The target is the bromodomain of human CREB-binding protein, a module that recognizes acetylated lysine. The site spans helices and loops, and mixes aromatic and aliphatic side chains with polar and charged ones.

Target sequence: FKPEELRQALMPTLEALYRQDPESLPFRQPVDPQLLGIPDYFDIVKNPMDLSTIKRKLDTGQYQEPWQYVDDVWLMFNNAWLYNRKTSRVYKFCSKLAEVFEQEIDPV

The binder is an antibody Fv with heavy (HC) and light (LC) chains, each numbered sequentially. Residues without a chain label belong to the target.

Starting design: VH: QVQLVQSGAEVKKPGASVKVSCKAFGYTSTRSDNHWVRQAPGQGLEWVGWISLYYGTTRYAQKFQGRVTMTRDTSISTAYMELSRLRSDDTAVYYCARMVYIPPGKLKFYWGQGTMVTVSS VL: DIQMTQSPSSVSASVGDRVTIACQASQSVHFFLNWYQQRPGKAPQLLIYKADDLESGVPSRFSGSGSGTDFTLTINSLQPEDFATYYCQQGVKGPYTFGGGTKLEIK

The two are predicted to dock like this:
């Protein structure tokens, strides 16, 4: 797979996540535990991931195969489901994004 | 439906090494972590360590540092734990476990069947 | 390392009884506390994760509560299949330590 072919095929699925408002807002940048007042975050989440990091990797050709992109998106979701309680806004927003992603990735 | 299948029982002498495998059947994300937990006969559960299936990064309990190595081969959905310089008190059942969240945020937790490792002279 | 202390180490009870098992962490684990059931000769099975969330297929007679350092597993109306050993485990900081276990025996 060529990087630009992957970008052209996969970027629409990432943009679909970005368009979700308010659900994508907590995911648009790396989690900053100091700013958010959650100092235990990196003790629990070992491999952080977010939409901006995924976008940068896609834009700079860091994915060789489509499954690597899909795995990073699921890593972002799994981190949120892991860290947050099921009653929290971030957890519920994660579940909405996962639903959107499943719909968008199937035809690709 | 995910199933974890571990390699068979091993009998080893003190000073030897053992390598236990844990193969996943069915769908599993490479984003899950593979945990290794052991249980000596008649004893409780003891966490040995963890490997990120995606990054290959590891974390080991301090008492195993320098003796345990965890690896994985994502192409065959298999994780490995190798324990060296075996002692009689390493005799235990060794379990692998994987934890994954699936939509809509449900936790799934899978255990292997366990691998008995017996260390005796 | 975070030490996990379970009490009691064993309990005898009859079918239909209500049983509580305590787990105490040496420092806060917030809500990252799992409960496992292990029947003799079997691998452990997850019952409860993040203090109070039941794993899929776990009967509603099981419940978890607590946060920070003090946690409780409650089994309402014990059934014959519930006689097993129960473990808590913290999931906040490696090593992800287990409690010493509580053996639930038929009276």
């Amino acid at each position: 797979f060529k990087p630009e072919e992957l970008r052209q095929a996969l970027m629409p699925t990432l943009e679909a996540l970005y368009r979700q408002d308010p659900e994508s807002l907590p995911f648009r940048q790396p989690v900053d535990p100091q700013l958010l007042g959650i100092p235990d975050y990196f003790d629990i989440v070992k491999n952080p991931m977010d939409l901006s990091t995924i976008k940068r990797k896609l834009d700079t050709g860091q994915y060789q195969e489509p499954w690597q992109y899909v795995d990073d998106v699921w890593l972002m979701f799994n981190n949120a489901w892991l860290y947050n309680r099921k009653t929290s806004r971030v957890y519920k927003f994660c579940s909405k994004l996962a639903e959107v992603f499943e719909q968008e990735i199937d035809p690709v | 439906q995910v199933q974890l299948v571990q390699s068979g029982a091993e009998v080893k002498k003190p000073g030897a090494s053992v390598k236990v495998s844990c193969k996943a059947f069915g769908y599993t994300s490479t984003r899950s972590d593979n945990h290794w937990v052991r249980q000596a006969p008649g004893q409780g559960l003891e966490w040995v360590g963890w490997i990120s299936l995606y990054y290959g990064t590891t974390r080991y309990a301090q008492k195993f540092q320098g003796r345990v190595t965890m690896t994985r081969d994502t192409s065959i959905s298999t994780a490995y734990m190798e324990l060296s310089r075996l002692r009689s008190d390493d005799t235990a059942v060794y379990y692998c476990a994987r934890m994954v969240y699936i939509p809509p945020g449900k936790l799934k937790f899978y255990w292997g069947q366990g691998t008995m490792v017996t260390v005796s002279s | 390392d975070i030490q996990m202390t379970q009490s009691p180490s064993s309990v005898s009870a009859s079918v239909g009884d209500r049983v509580t098992i305590a787990c105490q962490a040496s420092q806060s684990v917030h809500f990252f506390l799992n409960w496992y059931q292990q029947r003799p000769g079997k691998a452990p099975q997850l019952l409860i994760y993040k203090a109070d969330d039941l794993e899929s297929g776990v009967p509603s007679r099981f419940s978890g509560s607590g946060s920070g350092t003090d946690f409780t597993l409650t089994i309402n109306s014990l059934q014959p299949e519930d006689f097993a050993t129960y473990y808590c485990q913290q999931g906040v900081k490696g090593p992800y330590t287990f409690g010493g276990g509580t053996k639930l025996e038929i009276k």

Every structure and outcome here comes from computation, not from an experiment. Each variant is built on the best design so far, called the reference, and compared with it.

## Variant 1

Is HC M99I with LC F31W predicted to bind worse than the starting design? No, about the same. These mutations in CDR-H3 and CDR-L1 keep both positions hydrophobic. Neither design can be placed reliably on the target, so contacts offer no explanation.

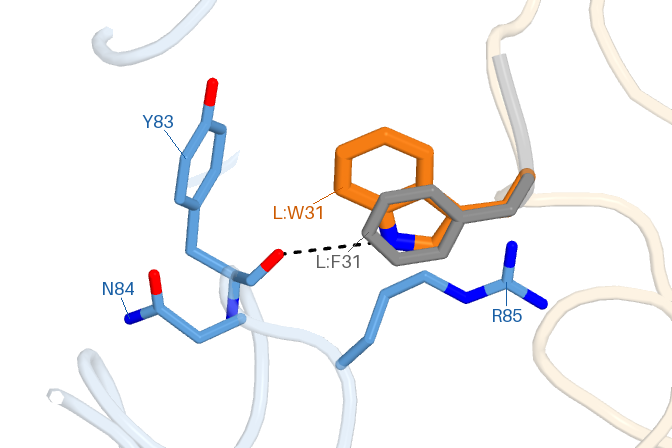
LC F31W is shown near Tyr83, Asn84 and Arg85, with the old side chain gray, the new one orange and target residues blue. The close-ups each come from a single predicted structure, whose polar contacts are dashed; the text counts only contacts that most of the models share.

## Variant 2

Where does LC F31D stand in predicted binding? Behind the reference. A small acid replaces an aromatic ring in CDR-L1. Losing the ring may matter, but the pose is still too uncertain to tell.

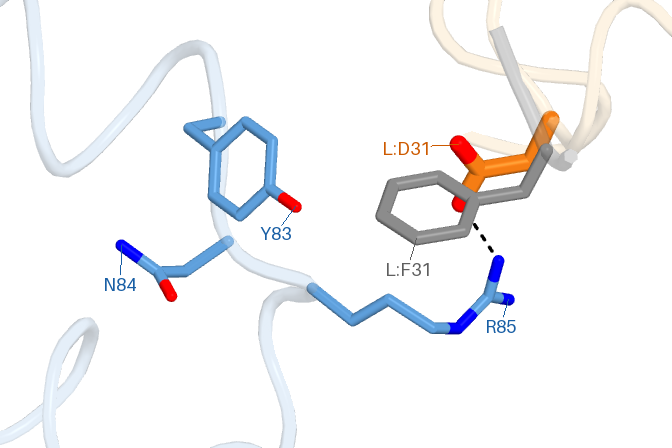
LC F31D is shown with Tyr83, Asn84 and Arg85.

## Variant 3

Would HC R31F with LC H30R be expected to give us a better binder? Yes, and both carry forward.

A credible pose now emerges. In CDR-H1, HC Phe31 rests against hydrophobic Leu75. In CDR-L1, LC Arg30 forms a salt bridge with Asp40 and a hydrogen bond to Tyr83. Both pairings make chemical sense, and we cannot divide the credit.

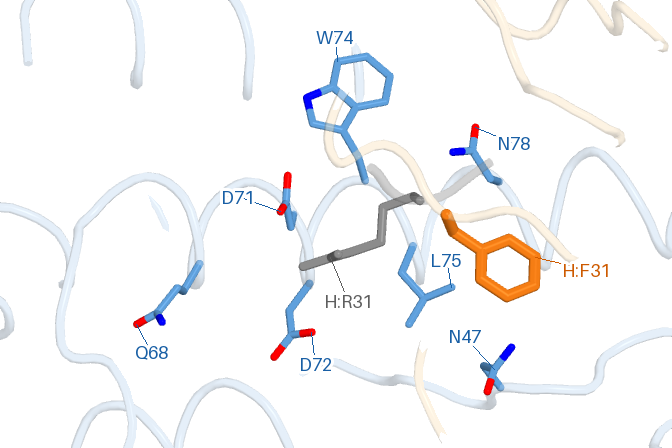
HC R31F is shown with target residues including Trp74, Leu75 and Asn78.

## Variant 4

Is LC V92K predicted to weaken binding? No, it does better and becomes the reference.

Valine at this CDR-L3 position touches Asp40, while lysine reaches both Asp40 and Ile44. Elsewhere, HC Pro103 gains contact with Glu102. A positive charge near acidic Asp40 plausibly helps, although no salt bridge appears.

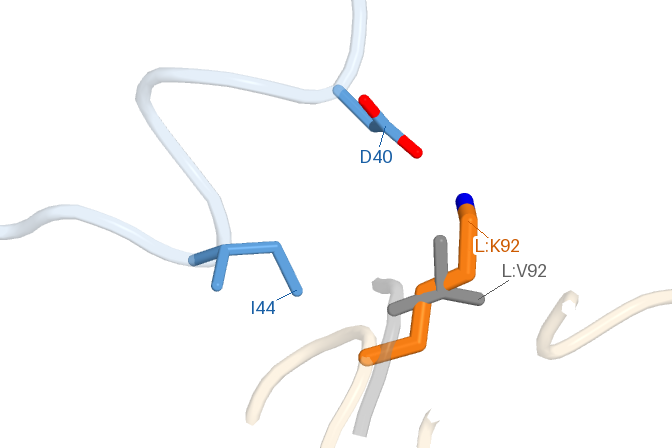
LC V92K is shown with Asp40 and Ile44.

## Variant 5

Where does the prediction place LC F32M? Behind the reference.

Both side chains lie against Ile44 and Tyr83 from CDR-L1, but the pose shifts. Despite new bonds to Asn47 and Pro48, HC Tyr101 loses its backbone hydrogen bond to Asn78, and both it and HC Pro103 leave Trp81. A rigid ring may hold the binder in position better than flexible methionine.

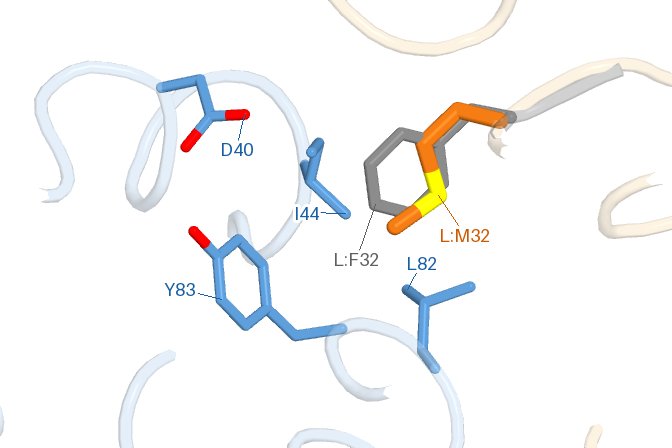
LC F32M is shown with Asp40, Ile44, Leu82 and Tyr83.

## Variant 6

Should we expect a better binder from HC I102M with LC D52E? No, an equivalent one, so the reference stays.

HC position 102 in CDR-H3 only grazes Trp81 with either side chain. In CDR-L2, glutamate keeps the salt bridge that aspartate makes with Arg85, suggesting that either length of acid will serve.

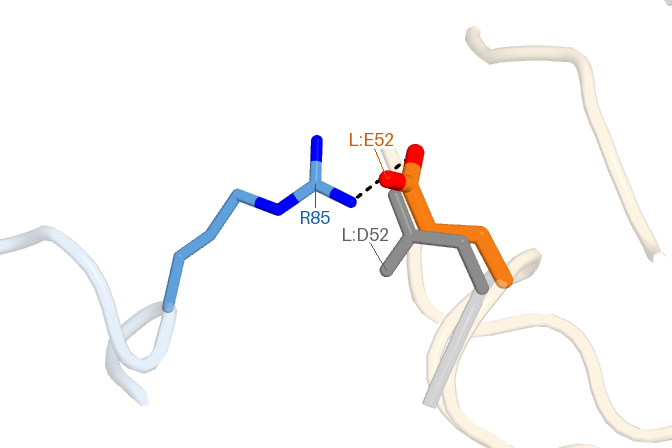
LC D52E is shown with Arg85.

## Variant 7

Is HC W50A with LC F31W worse in modelled binding? No, it is level, and neither mutation is kept.

Alanine gives up the CDR-H2 tryptophan's packing against Lys46. At LC position 31, tryptophan keeps phenylalanine's contact with Arg85 but not with Asn84. These losses may be cheap, or offset by gains such as a hydrogen bond from HC Tyr54 to Asp72.

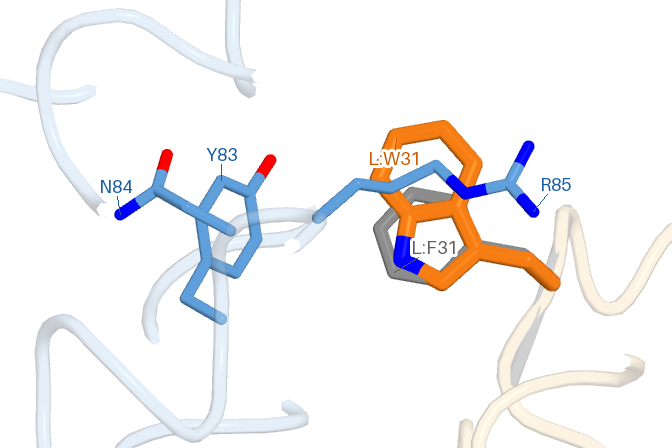
LC F31W is shown with Tyr83, Asn84 and Arg85.

## Variant 8

How does LC F31W with LC K50I compare in predicted binding? It falls behind.

LC Lys50 in CDR-L2 donates hydrogen bonds to the backbone of Trp81 and Asn84. Isoleucine's side chain cannot, and merely brushes Leu82. The binder moves, and HC Tyr101 loses Asn78, Trp81 and Leu82. LC Trp31 again retains Arg85 and is tolerated in other pairings, so suspicion falls on K50I, though it is not tested alone.

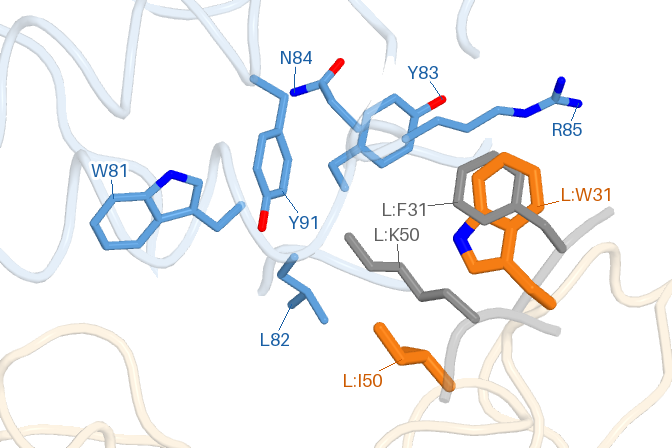
LC F31W and LC K50I are shown with Trp81 through Arg85, and Tyr91.

## Variant 9

Would HC Y101F with HC P104R improve computed binding? No, it is probably worse.

In CDR-H3, HC Phe101 touches Asn78 and Leu82 but lacks tyrosine's Trp81 contact and backbone bond to Asn78. HC Arg104 bonds to Ser95, as the proline's backbone does in the reference, yet HC Pro103 loses Trp74, Trp81 and Glu102. Together the mutations may disturb the loop's shape.

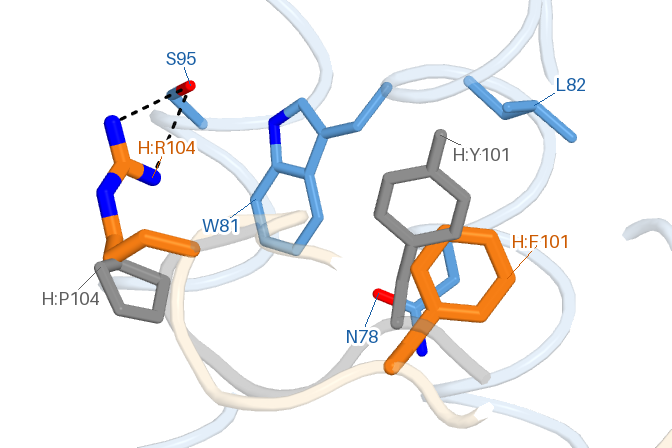
HC Y101F and HC P104R are shown with Asn78, Trp81, Leu82 and Ser95, the old binder overlaid on the new pose.

## Variant 10

Is HC F31H with LC F32M predicted to bind worse? Yes, probably.

Where HC Phe31 touches Trp74 in the current reference, histidine adds packing with Asp71 and Leu75, and hydrogen bonds to Asn78 and the Asp71 backbone. LC Met32 keeps Ile44 and Tyr83. However, the HC Tyr101 bond to Asn78 and the LC Asp52 salt bridge to Arg85 disappear. Since LC F32M hurts alone, histidine need not be at fault.

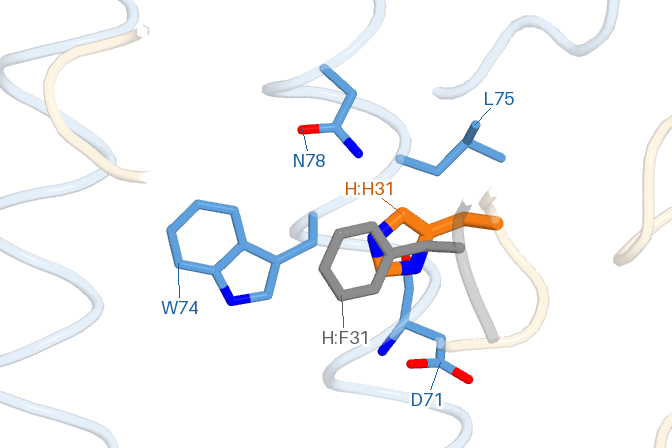
HC F31H is shown with Asp71, Trp74, Leu75 and Asn78.

## Variant 11

Where does HC T30N with HC F31Y land in the predictions? Level with the reference, which stays.

Asparagine loses threonine's hydrogen bond to Asp71. The neighboring ring, now tyrosine, leaves Trp74 for Asn47 and Leu75, and bonds to Asp72. In the altered pose, HC Arg59 gains a salt bridge with Asp43 while HC Tyr101 loses Asn78 and Trp81. The gains and losses seem to cancel.

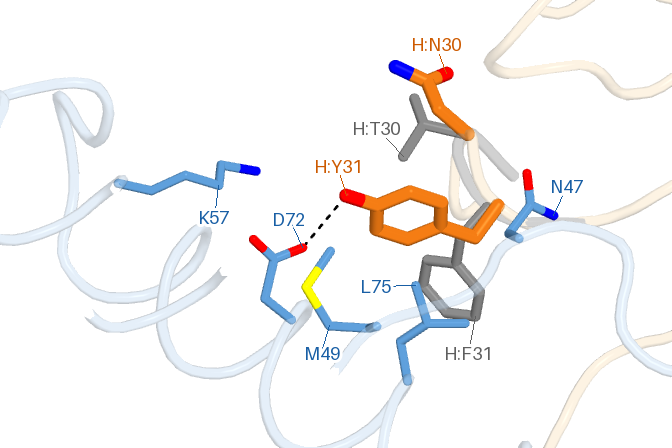
HC T30N and HC F31Y are shown with residues including Asn47, Asp72 and Leu75, the old binder overlaid on the new pose.

## Variant 12

Would ordering LC F31V get us a better binder? No, it is predicted to be far worse.

Phenylalanine lies against Asn84 and Arg85, whereas valine scarcely reaches Arg85. Hydrogen bonds from HC Ser52 to Asn47 and from HC Tyr101 to Asn78 also go. With tryptophan tolerated and aspartate unfavorable, this position appears to need a broad aromatic face against the arginine.

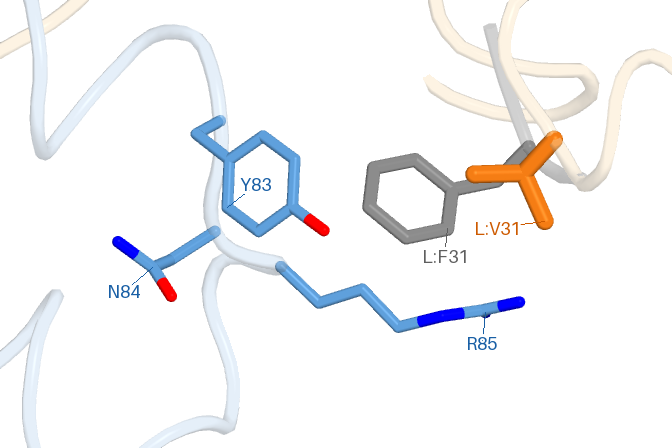
LC F31V is shown with Tyr83, Asn84 and Arg85.

## Variant 13

Is HC Y55H worse in computed binding? No, it is better, and it carries forward.

Tyrosine in CDR-H2 touches Asn47 and Leu75. Histidine gives up Leu75 but stays against Asn47 and hydrogen bonds to it. Next door, HC Tyr54 gains packing with Asn47 and Leu75 and a bond to Asp72. The smaller polar ring may suit the asparagine while making room for its neighbor.

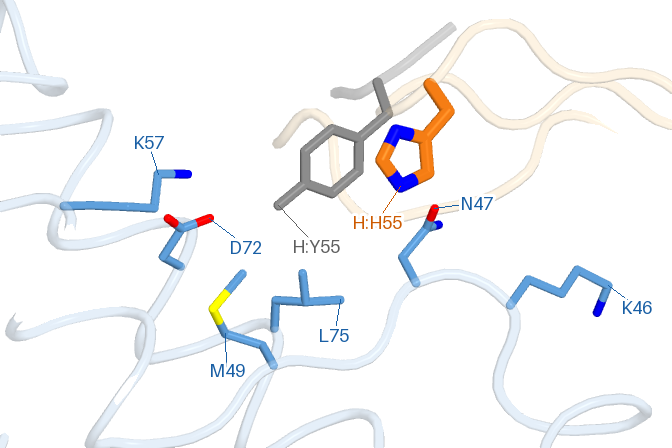
HC Y55H is shown with target residues including Asn47, Asp72 and Leu75.

## Variant 14

Where does the reversion LC K92V stand in predicted binding? Behind the new reference.

Lysine here contacts Asp40, while valine touches Ile44 instead, and HC Tyr54 loses a hydrogen bond to Lys57. This supports the idea that a positive charge near Asp40 is useful.

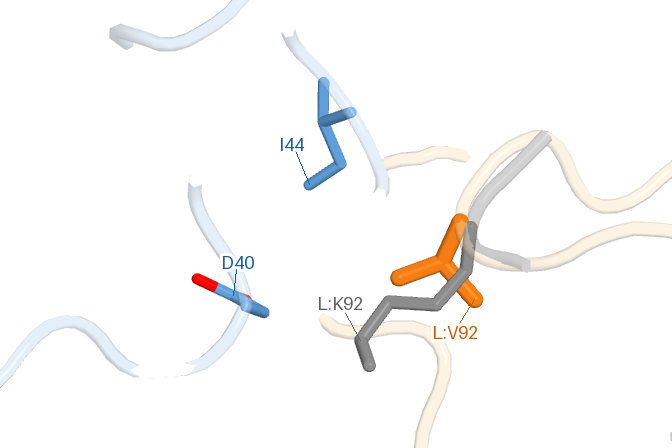
LC K92V is shown with Asp40 and Ile44.

## Variant 15

Would LC K92L be expected to give a better binder? No, a worse one.

Leucine keeps the Asp40 contact and adds Ile44, while HC His55 loses its bond to Asn47. Since both hydrophobic alternatives trail lysine, charge probably matters more here than extra packing.

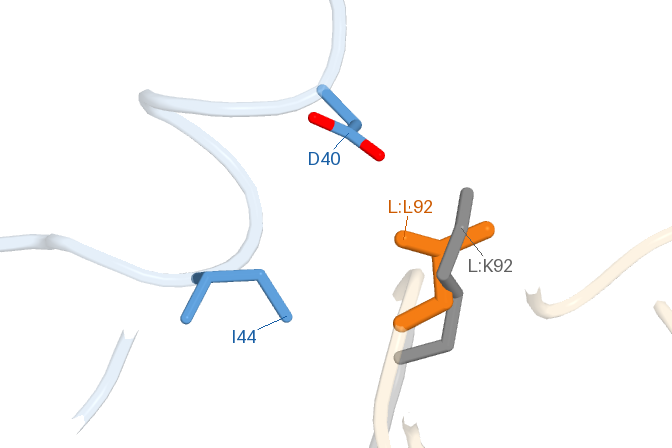
LC K92L is shown with Asp40 and Ile44.

## What the target favors

The best design is variant 13, which carries HC R31F, HC Y55H, LC H30R and LC V92K. It is predicted to bind far better than the start, with moderate confidence in its modelled interface.

Final design: VH: QVQLVQSGAEVKKPGASVKVSCKAFGYTSTFSDNHWVRQAPGQGLEWVGWISLYHGTTRYAQKFQGRVTMTRDTSISTAYMELSRLRSDDTAVYYCARMVYIPPGKLKFYWGQGTMVTVSS VL: DIQMTQSPSSVSASVGDRVTIACQASQSVRFFLNWYQQRPGKAPQLLIYKADDLESGVPSRFSGSGSGTDFTLTINSLQPEDFATYYCQQGKKGPYTFGGGTKLEIK

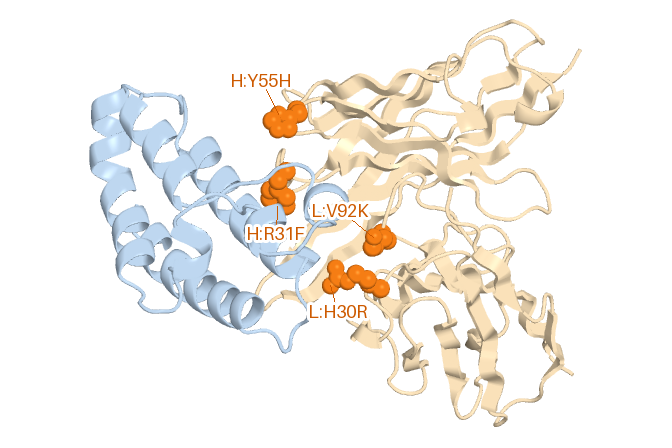
The whole final complex is shown with the target pale blue, the binder pale orange and side chains that differ from the start as orange spheres.

On the light chain, the predictions favor complementary charges: arginine at 30 and lysine at 92 near Asp40, and acids at 52 and 53 facing Arg85 and Lys86. They also favor aromatic rings at LC 31, against Arg85, and LC 32, against Ile44 and Tyr83, with LC Lys50 bonding to the target's backbone.

On the heavy chain, they favor an aromatic ring at 31 by Trp74 and Leu75, and histidine at 55 on Asn47, beside a tyrosine at 54 that bonds to Lys57 and Asp72. HC Tyr101, HC Pro103 and HC Pro104 fit CDR-H3 around Trp81 and are probably best left intact.

The predictions argue against small or acidic residues at LC 31, methionine at LC 32, aliphatic residues at LC 92 and, less certainly, isoleucine at LC 50. Added local contacts are no guarantee of improvement, so judge each mutation across the whole interface, watching especially for a loss of the CDR-H3 contacts with Asn78 and Trp81.